The target is a GGDEF domain-containing protein from Myxococcota, possibly a single domain of it.

Target sequence: MTPLAERIAVLRDEVLDTVEHGDRDPPGAEVFDTLLRALAVSESMSMPDVDLGLHDAVARRLAWGDREDVILGDADQVFDRLLPALERSLRDVDEQMAVVEAATQVMTSLARIVALAAVGRAGRDRAARLREEMSQRQLRAALDRQRGRLAQLEADQL

Starting minibinder sequence: SDKLRRFRRLLRRIEEIWDEFREFVRREVRRAVREEDDDDDDDDDEEEELEFLEDVAEEVIDLFEDRYVRLWVKIIDRGLERIDEEEEEEEDD

Folding the sequences together gives this model.
């Protein structure tokens, strides 16, 4: 972990609501911890399009029933609390800019993950509705064929 | 001066990031539609699915636009204040 990441890590309790949450991480922890990972890498600040750790954390929240807008609001709150803490803790503008650049990349990754999840859910919901409509259309067609058979049998009885 | 130039470059990068995000979402929607309908091709169903998912993508993009603009304005304003404070301290000494 780089010295900058260590200095940001001590802000965790100030930025996150660490009141006990049972088996779950504090809201927004997925974003803060991803920021720490981004700052700990001494290499290029280019992250992959989707950070796997962040993706897995968001997927767990969605599986628990958290909505996409709640996940986004928690991220927003993390940065609202982080910015004043950065002003107190980091005197060097270069360090502040490094954190801003990393935070921008984390928010971009979060946006991609949440957007894909929302689109995927909408697509599955639509496909399920279309399958249900097709099944009911097939049932109606089958009933109409039986009505036609009955009508033909009645007509054949003279 | 150098710090101010870096900050202006970040502002331009934010605009580029926003355009890249929109393109990324639209590209992934098209990929998902294409993968779902390889064998059973009905042109009307494919076009209708694409329009639906593009509408969903635009709603998601609008939601993120509201959040990104507010957050990034706060970050930028604080960075600019810090740079101005450093320049004033240098002049006073």
């Amino acid at each position: 972990m780089t010295p900058l990441a260590e200095r940001i890590a001590v802000l965790r309790d100030e930025v996150l609501d660490t009141v006990e949450h049972g088996d779950r991480d504090p809201p927004g922890a997925e974003v803060f911890d991803t920021l720490l990972r981004a700052l700990a890498v001494s290499e290029s600040m280019s992250m992959p399009d989707v950070d796997l750790g962040l993706h897995d954390a968001v997927a767990r929240r969605l599986a628990w029933g958290d909505r996409e807008d709640v996940i986004l609001g928690d991220a927003d709150q993390v940065f609202d609390r982080l910015l004043p803490a950065l002003e107190r803790s980091l005197r060097d503008v270069d360090e502040q800019m490094a954190v801003v650049e990393a935070a921008t990349q984390v928010m971009t990754s979060l946006a991609r993950i949440v957007a894909l999840a929302a689109v995927g859910r909408a697509g599955r919901d639509r496909a399920a509705r279309l399958r249900e409509e097709m099944s009911q259309r097939q049932l109606r067609a089958a009933l109409d064929r039986q009505r036609g058979r009955l009508a033909q049998l009645e007509a054949d009885q003279l | 001066s150098d710090k101010l130039r870096r900050f202006r470059r970040l502002l331009r990068r934010i605009e580029e990031i926003w355009d890249e995000f929109r393109e990324f979402v639209r590209r992934e929607v098209r990929r998902a539609v294409r993968e779902e309908d390889d064998d059973d091709d009905d042109d009307d169903d494919e076009e209708e699915e694409l329009e639906f998912l593009e509408d969903v993508a635009e709603e998601v993009i609008d939601l993120f636009e509201d959040r990104y603009v507010r957050l990034w304005v706060k970050i930028i304003d604080r960075g600019l204040e810090r740079i101005d404070e450093e320049e004033e301290e240098e002049e006073d000494d």

All structures described here, and every gain, loss or neutral effect, come from computation rather than measurement.

The L71F mutant ranks higher than the starting design. Leucine at this position in the binder's second helix lies against target F79 and M107, whereas phenylalanine keeps only F79. Pairing two aromatic rings may be favorable, though the contacts alone do not explain the gain. The mutant becomes the current lead.

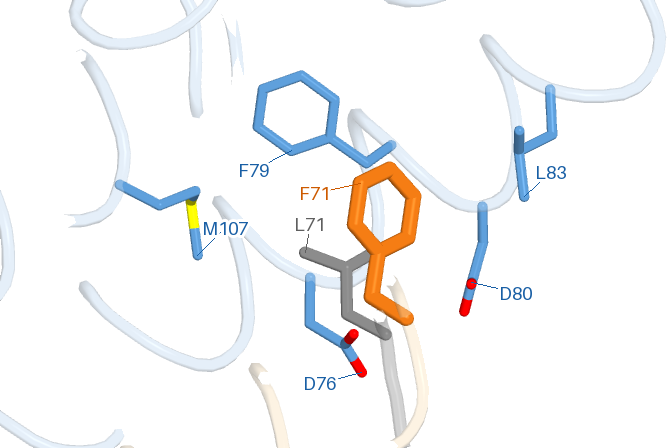
L71F beside target F79, L83 and M107, with the old side chain in gray, the new one in orange and target residues in blue. Only one of the repeated predictions is pictured each time, with dashes for its possible hydrogen bonds; some don't hold up in repeat predictions, and the text doesn't count them.

With A32R+F52E, the modelled interaction gets stronger. In the first helix, R32 only grazes the target around V119 and G123. In the second, E52 trades the phenylalanine's contact with target A122 for salt bridges to R126 and R129. Charge complementarity is a plausible cause, although neither mutation is tested alone. Both are carried forward.

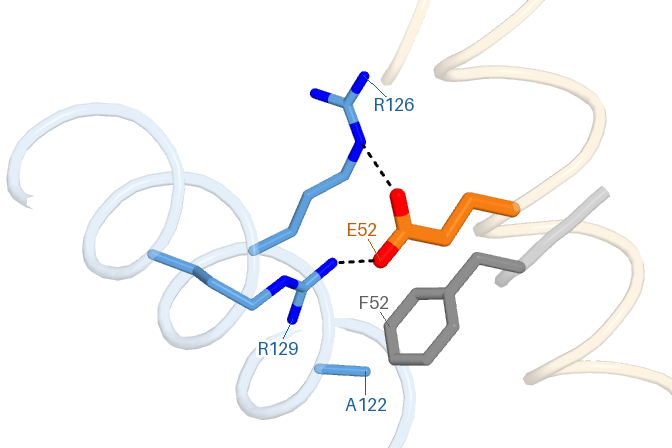
F52E with target A122, R126 and R129.

F71G underperforms the current lead in silico. In that lead, the ring rests on target F79, A103, T104 and M107; glycine has no side chain to fill this largely nonpolar site and tends to destabilize helices. Binder R67 also loses its hold on target D69, L72 and D76. F71 is retained.

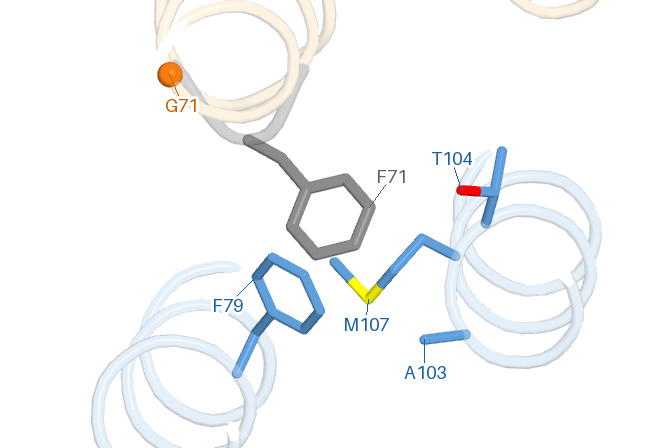
F71G with target F79, A103, T104 and M107.

R78S leaves the ranking essentially unchanged. The arginine, late in the second helix, touches target L83 and forms a salt bridge with E87, while serine offers a hydrogen bond to E87. A small polar group appears sufficient here, but the lead keeps R78.

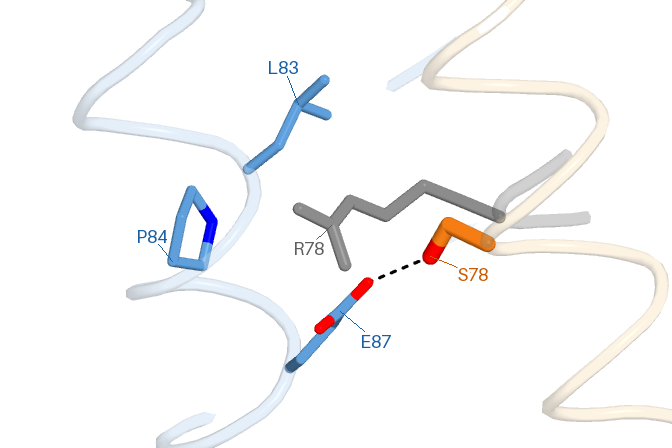
R78S with target L83, P84 and E87.

E28D+R70Y ranks far lower and is dropped. In the current lead, E28 of the first helix leans on target L116, and R70 of the second pairs with target D76. Aspartate has a shorter reach and tyrosine lacks the positive charge, but the mutant cannot be placed reliably on the target, so the cause remains open.

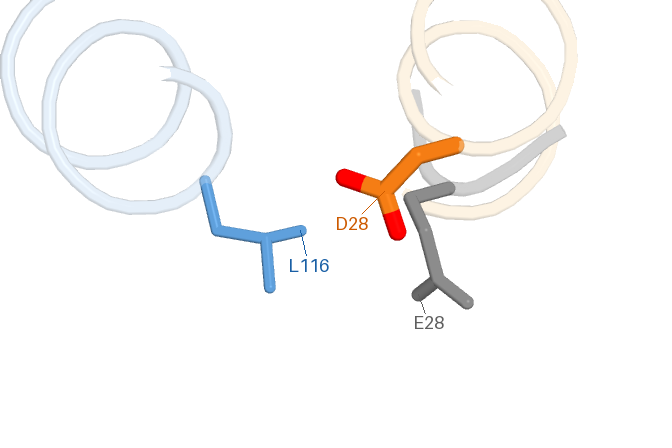
E28D with target L116.

The modelled interaction gets weaker with F64M+F71A. Methionine, midway along the second helix, preserves contacts with target L72, A111 and V114 but loses A115. Alanine 71 only brushes target D76 and M107. Given the F71G result, removal of that ring is the likelier cause, and the lead is unchanged.

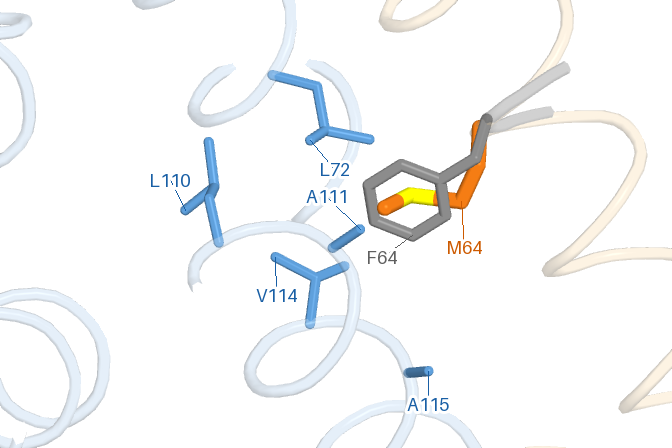
F64M with target L72, A111, V114 and A115.

F24L underperforms by a wide margin in silico. The phenylalanine, in the first helix, lies across target R112 and L116, and the leucine mutant has no dependable bound arrangement. Since both residues are hydrophobic, the ring's size or flat face probably matters, perhaps for lying along the arginine. F24 stays.

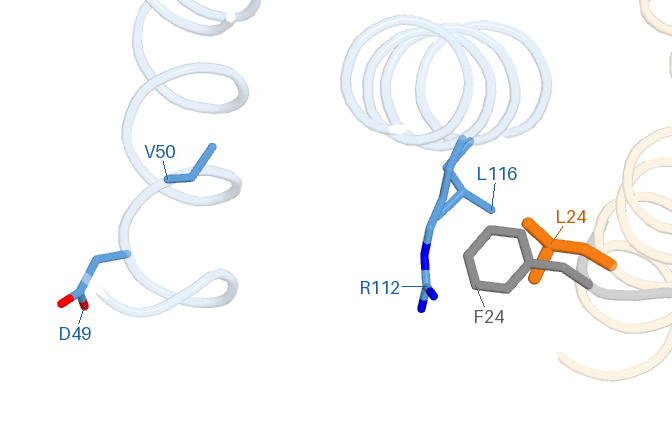
F24L with target D49, V50, R112 and L116.

F64N+K74F outperforms the current lead in silico, and the binder shifts on the target. Asparagine 64 keeps only target A111 of the ring's former partners. Phenylalanine 74, further along the same helix, gives up a salt bridge to target D80 and settles against L83, E87 and V100. Binder R13 also gains a salt bridge to target E101. New nonpolar burial at 74 may outweigh the loss at 64, though the shift complicates attribution. This mutant is the new lead.

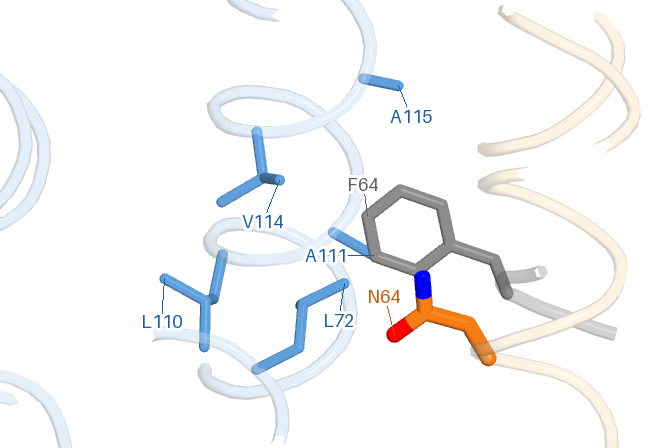
F64N with target L72, A111, V114 and A115.

L53T+R82W ranks much lower. Leucine 53, early in the second helix, covers target V119 and A122, whereas the smaller, more polar threonine makes no lasting contact. Near the far end of that helix, tryptophan 82 touches target M97 in place of the arginine's V93. Lost packing at 53 could contribute, but the effects are not separated. Neither mutation is kept.

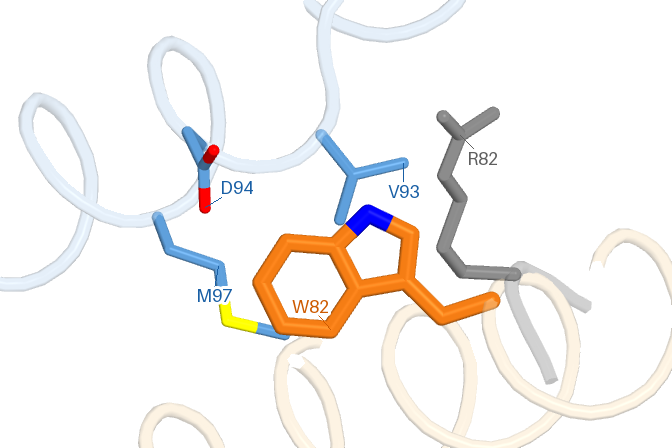
R82W with target V93, D94 and M97.

For E52R+N64D, the modelled interaction is far weaker, and no trustworthy complex emerges. The lead's E52 pairs with target R126 and R129, which an arginine would be expected to repel. Aspartate would add a charge where N64 meets nonpolar target A111. Either could be responsible, and both are discarded.

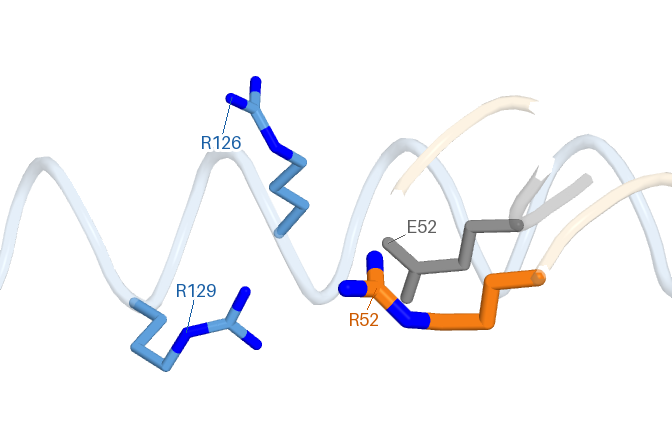
E52R with target R126 and R129.

V60F+R70K ranks higher. Valine 60, in the second helix, reaches only target A115; phenylalanine extends to E68, D69, V114 and A118 as well. Lysine 70 preserves the salt bridge that arginine now makes with target D80. The broader packing at 60 is the more likely source of the gain, and the pair enters the current lead.

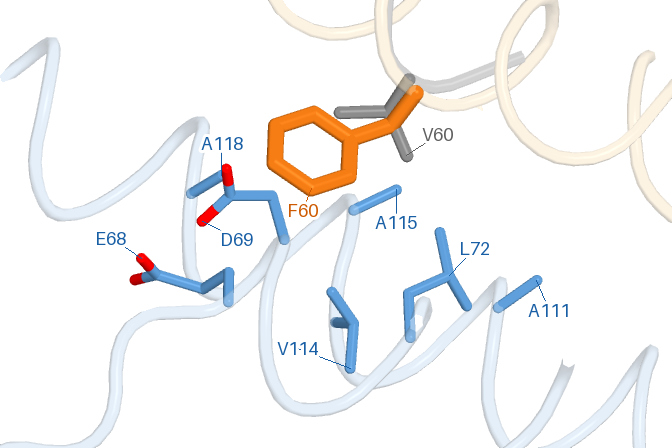
V60F with target E68, D69, V114, A115 and A118.

V56L+I75L falls far below the current lead in the ranking. Both second-helix positions keep their partners: target A118 and V119 for 56, and M97 and V100 for 75. These contacts do not explain the drop, although the fit may depend on the shape of the original β-branched side chains. V56 and I75 remain.

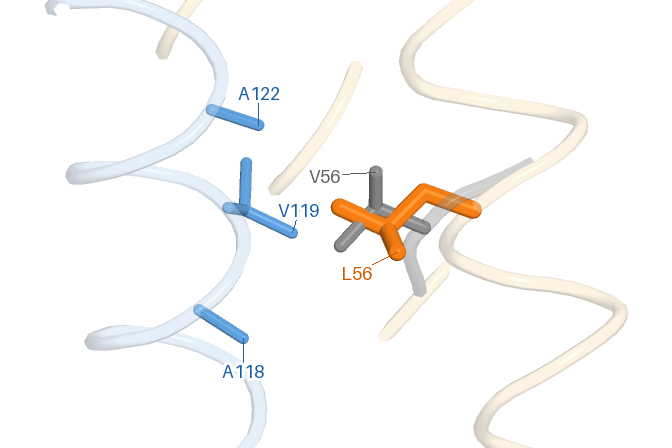
V56L with target A118, V119 and A122.

K70I+F71Y strongly underperforms in silico and is set aside. Isoleucine cannot form the salt bridge to target D80. Tyrosine keeps target F79 and gains M107, but loses L83, V100, A103 and T104, perhaps because its hydroxyl suits this nonpolar site poorly. Binder R67 also loses its pairing with D80, so lost charge pairs and altered packing may both count.

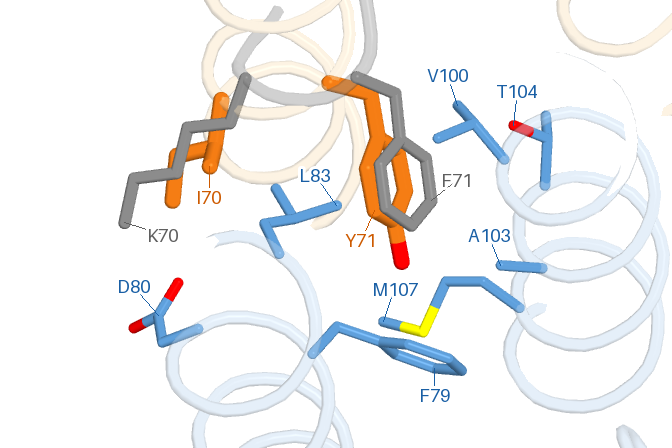
F71Y and K70I with target F79, D80, L83, V100 and M107.

A57E+Y68A makes the modelled interaction much weaker, leaving the binding arrangement uncertain. In the lead's second helix, A57 just reaches target V119, while Y68 rests on T104 and T108 and hydrogen-bonds to the latter. The mutant puts a charge near a nonpolar residue and removes both ring and hydroxyl; which matters more is unresolved. The lead stands.

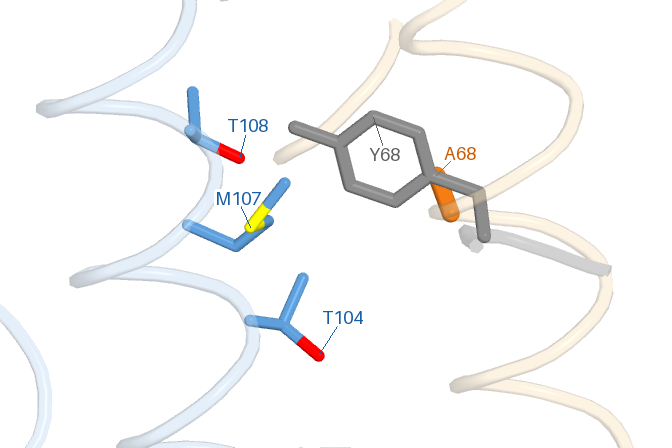
Y68A, laid onto the earlier design's pose, with target T104, M107 and T108.

The reversion F74K ranks lower. Lysine regains its salt bridge to target D80 but surrenders the ring's contacts with L83, L86, E87, Q96 and V100. This single change supports a contribution from F74 to the earlier F64N+K74F gain, and suggests that covering this surface is worth more than the charge pair. F74 is kept.

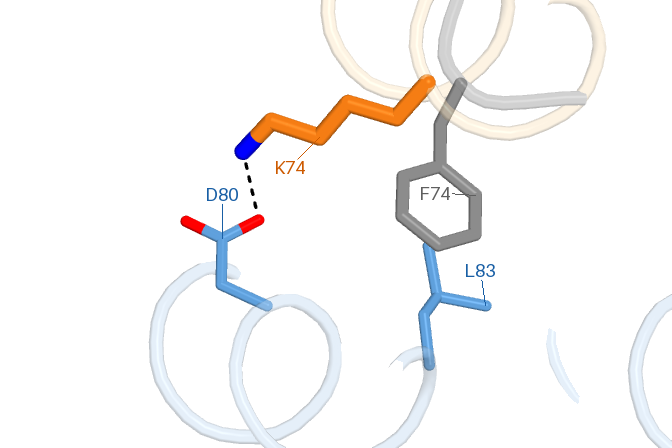
F74K with target D80 and L83, the old binder laid onto the new pose.

R6K+I17K outperforms the current lead in silico. In the first helix, K6 forms a salt bridge with target D94, where R6 has no stable contact in the lead. K17 keeps target T104 but loses T108, and binder F7, F24 and V56 gain contacts. The bridge may help, yet R6 also makes it in several lower-ranking mutants, so the explanation is incomplete. Both lysines are carried forward.

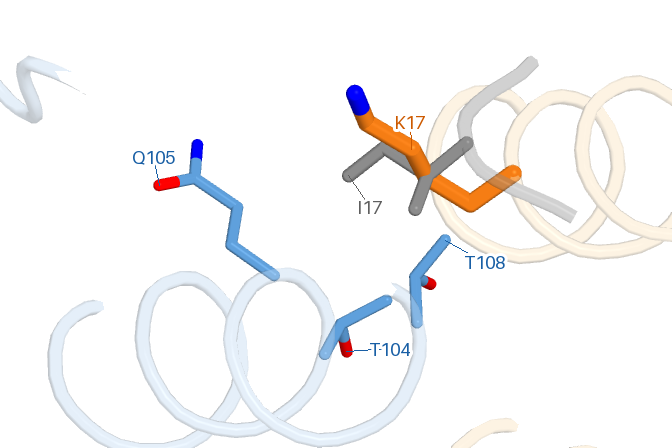
I17K with target T104, Q105 and T108.

With E28L+L53V, the ranking drops sharply. Leucine 28 keeps target L116 and adds V119, but valine 53 loses V119, A122 and G123. Binder E52 also loses its salt bridge to target R126. The parallel with L53T suggests that position 53 needs the reach of leucine, although neither substitution is tested alone. The mutant is not adopted.

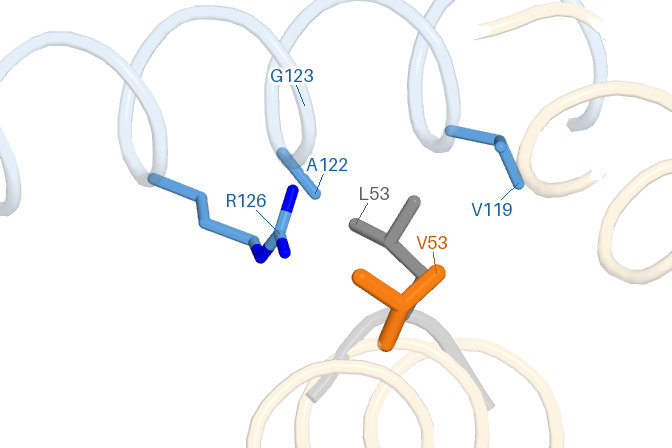
L53V with target V119, A122, G123 and R126.

The best design overall is the R6K+I17K mutant, which ranks far higher than the start and has a confidently predicted interface. Relative to the start, it carries R6K+I17K+A32R+F52E+V60F+F64N+R70K+L71F+K74F.

Final sequence: SDKLRKFRRLLRRIEEKWDEFREFVRREVRRRVREEDDDDDDDDDEEEELEELEDVAEEFIDLNEDRYVKFWVFIIDRGLERIDEEEEEEEDD

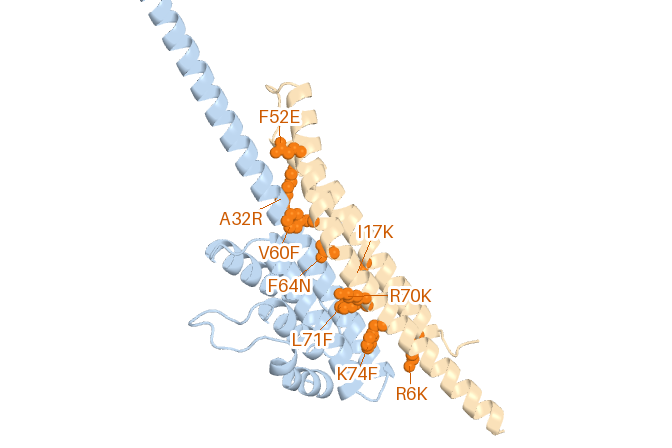
The whole final complex, with the target in pale blue, the binder in pale orange and side chains that differ from the start as orange spheres.

For this target, the predictions favor two binder helices that cover a long, largely nonpolar surface, with complementary charges around it. The clearest preferences, each backed by a single mutation, are for phenylalanine at binder position 24 against target R112 and L116, at 71 against F79, A103 and M107, and at 74 against L83 and V100. Evidence from paired mutations also favors F60 over target V114, A115 and A118, Y68 hydrogen-bonded to T108, L53 and V56 around V119 and A122, and I75 against M97 and V100.

Among charged residues, the favored designs place an acid at binder position 52 opposite target R126 and R129, and bases at 6, 13, 67 and 70 opposite D94, E101, D76 and D80, respectively. Position 78 tolerates serine, and 64 need not be aromatic when F74 is present.

The predictions argue against shrinking the rings at binder positions 24 and 71 or returning 74 to lysine. Less conclusively, they disfavor shortening L53, stripping Y68, adding a hydroxyl at 71, removing the charge at 70 and reversing it at 52. Even conservative exchanges such as V56L+I75L can be costly in the models, so side-chain shape deserves as much attention as hydrophobicity.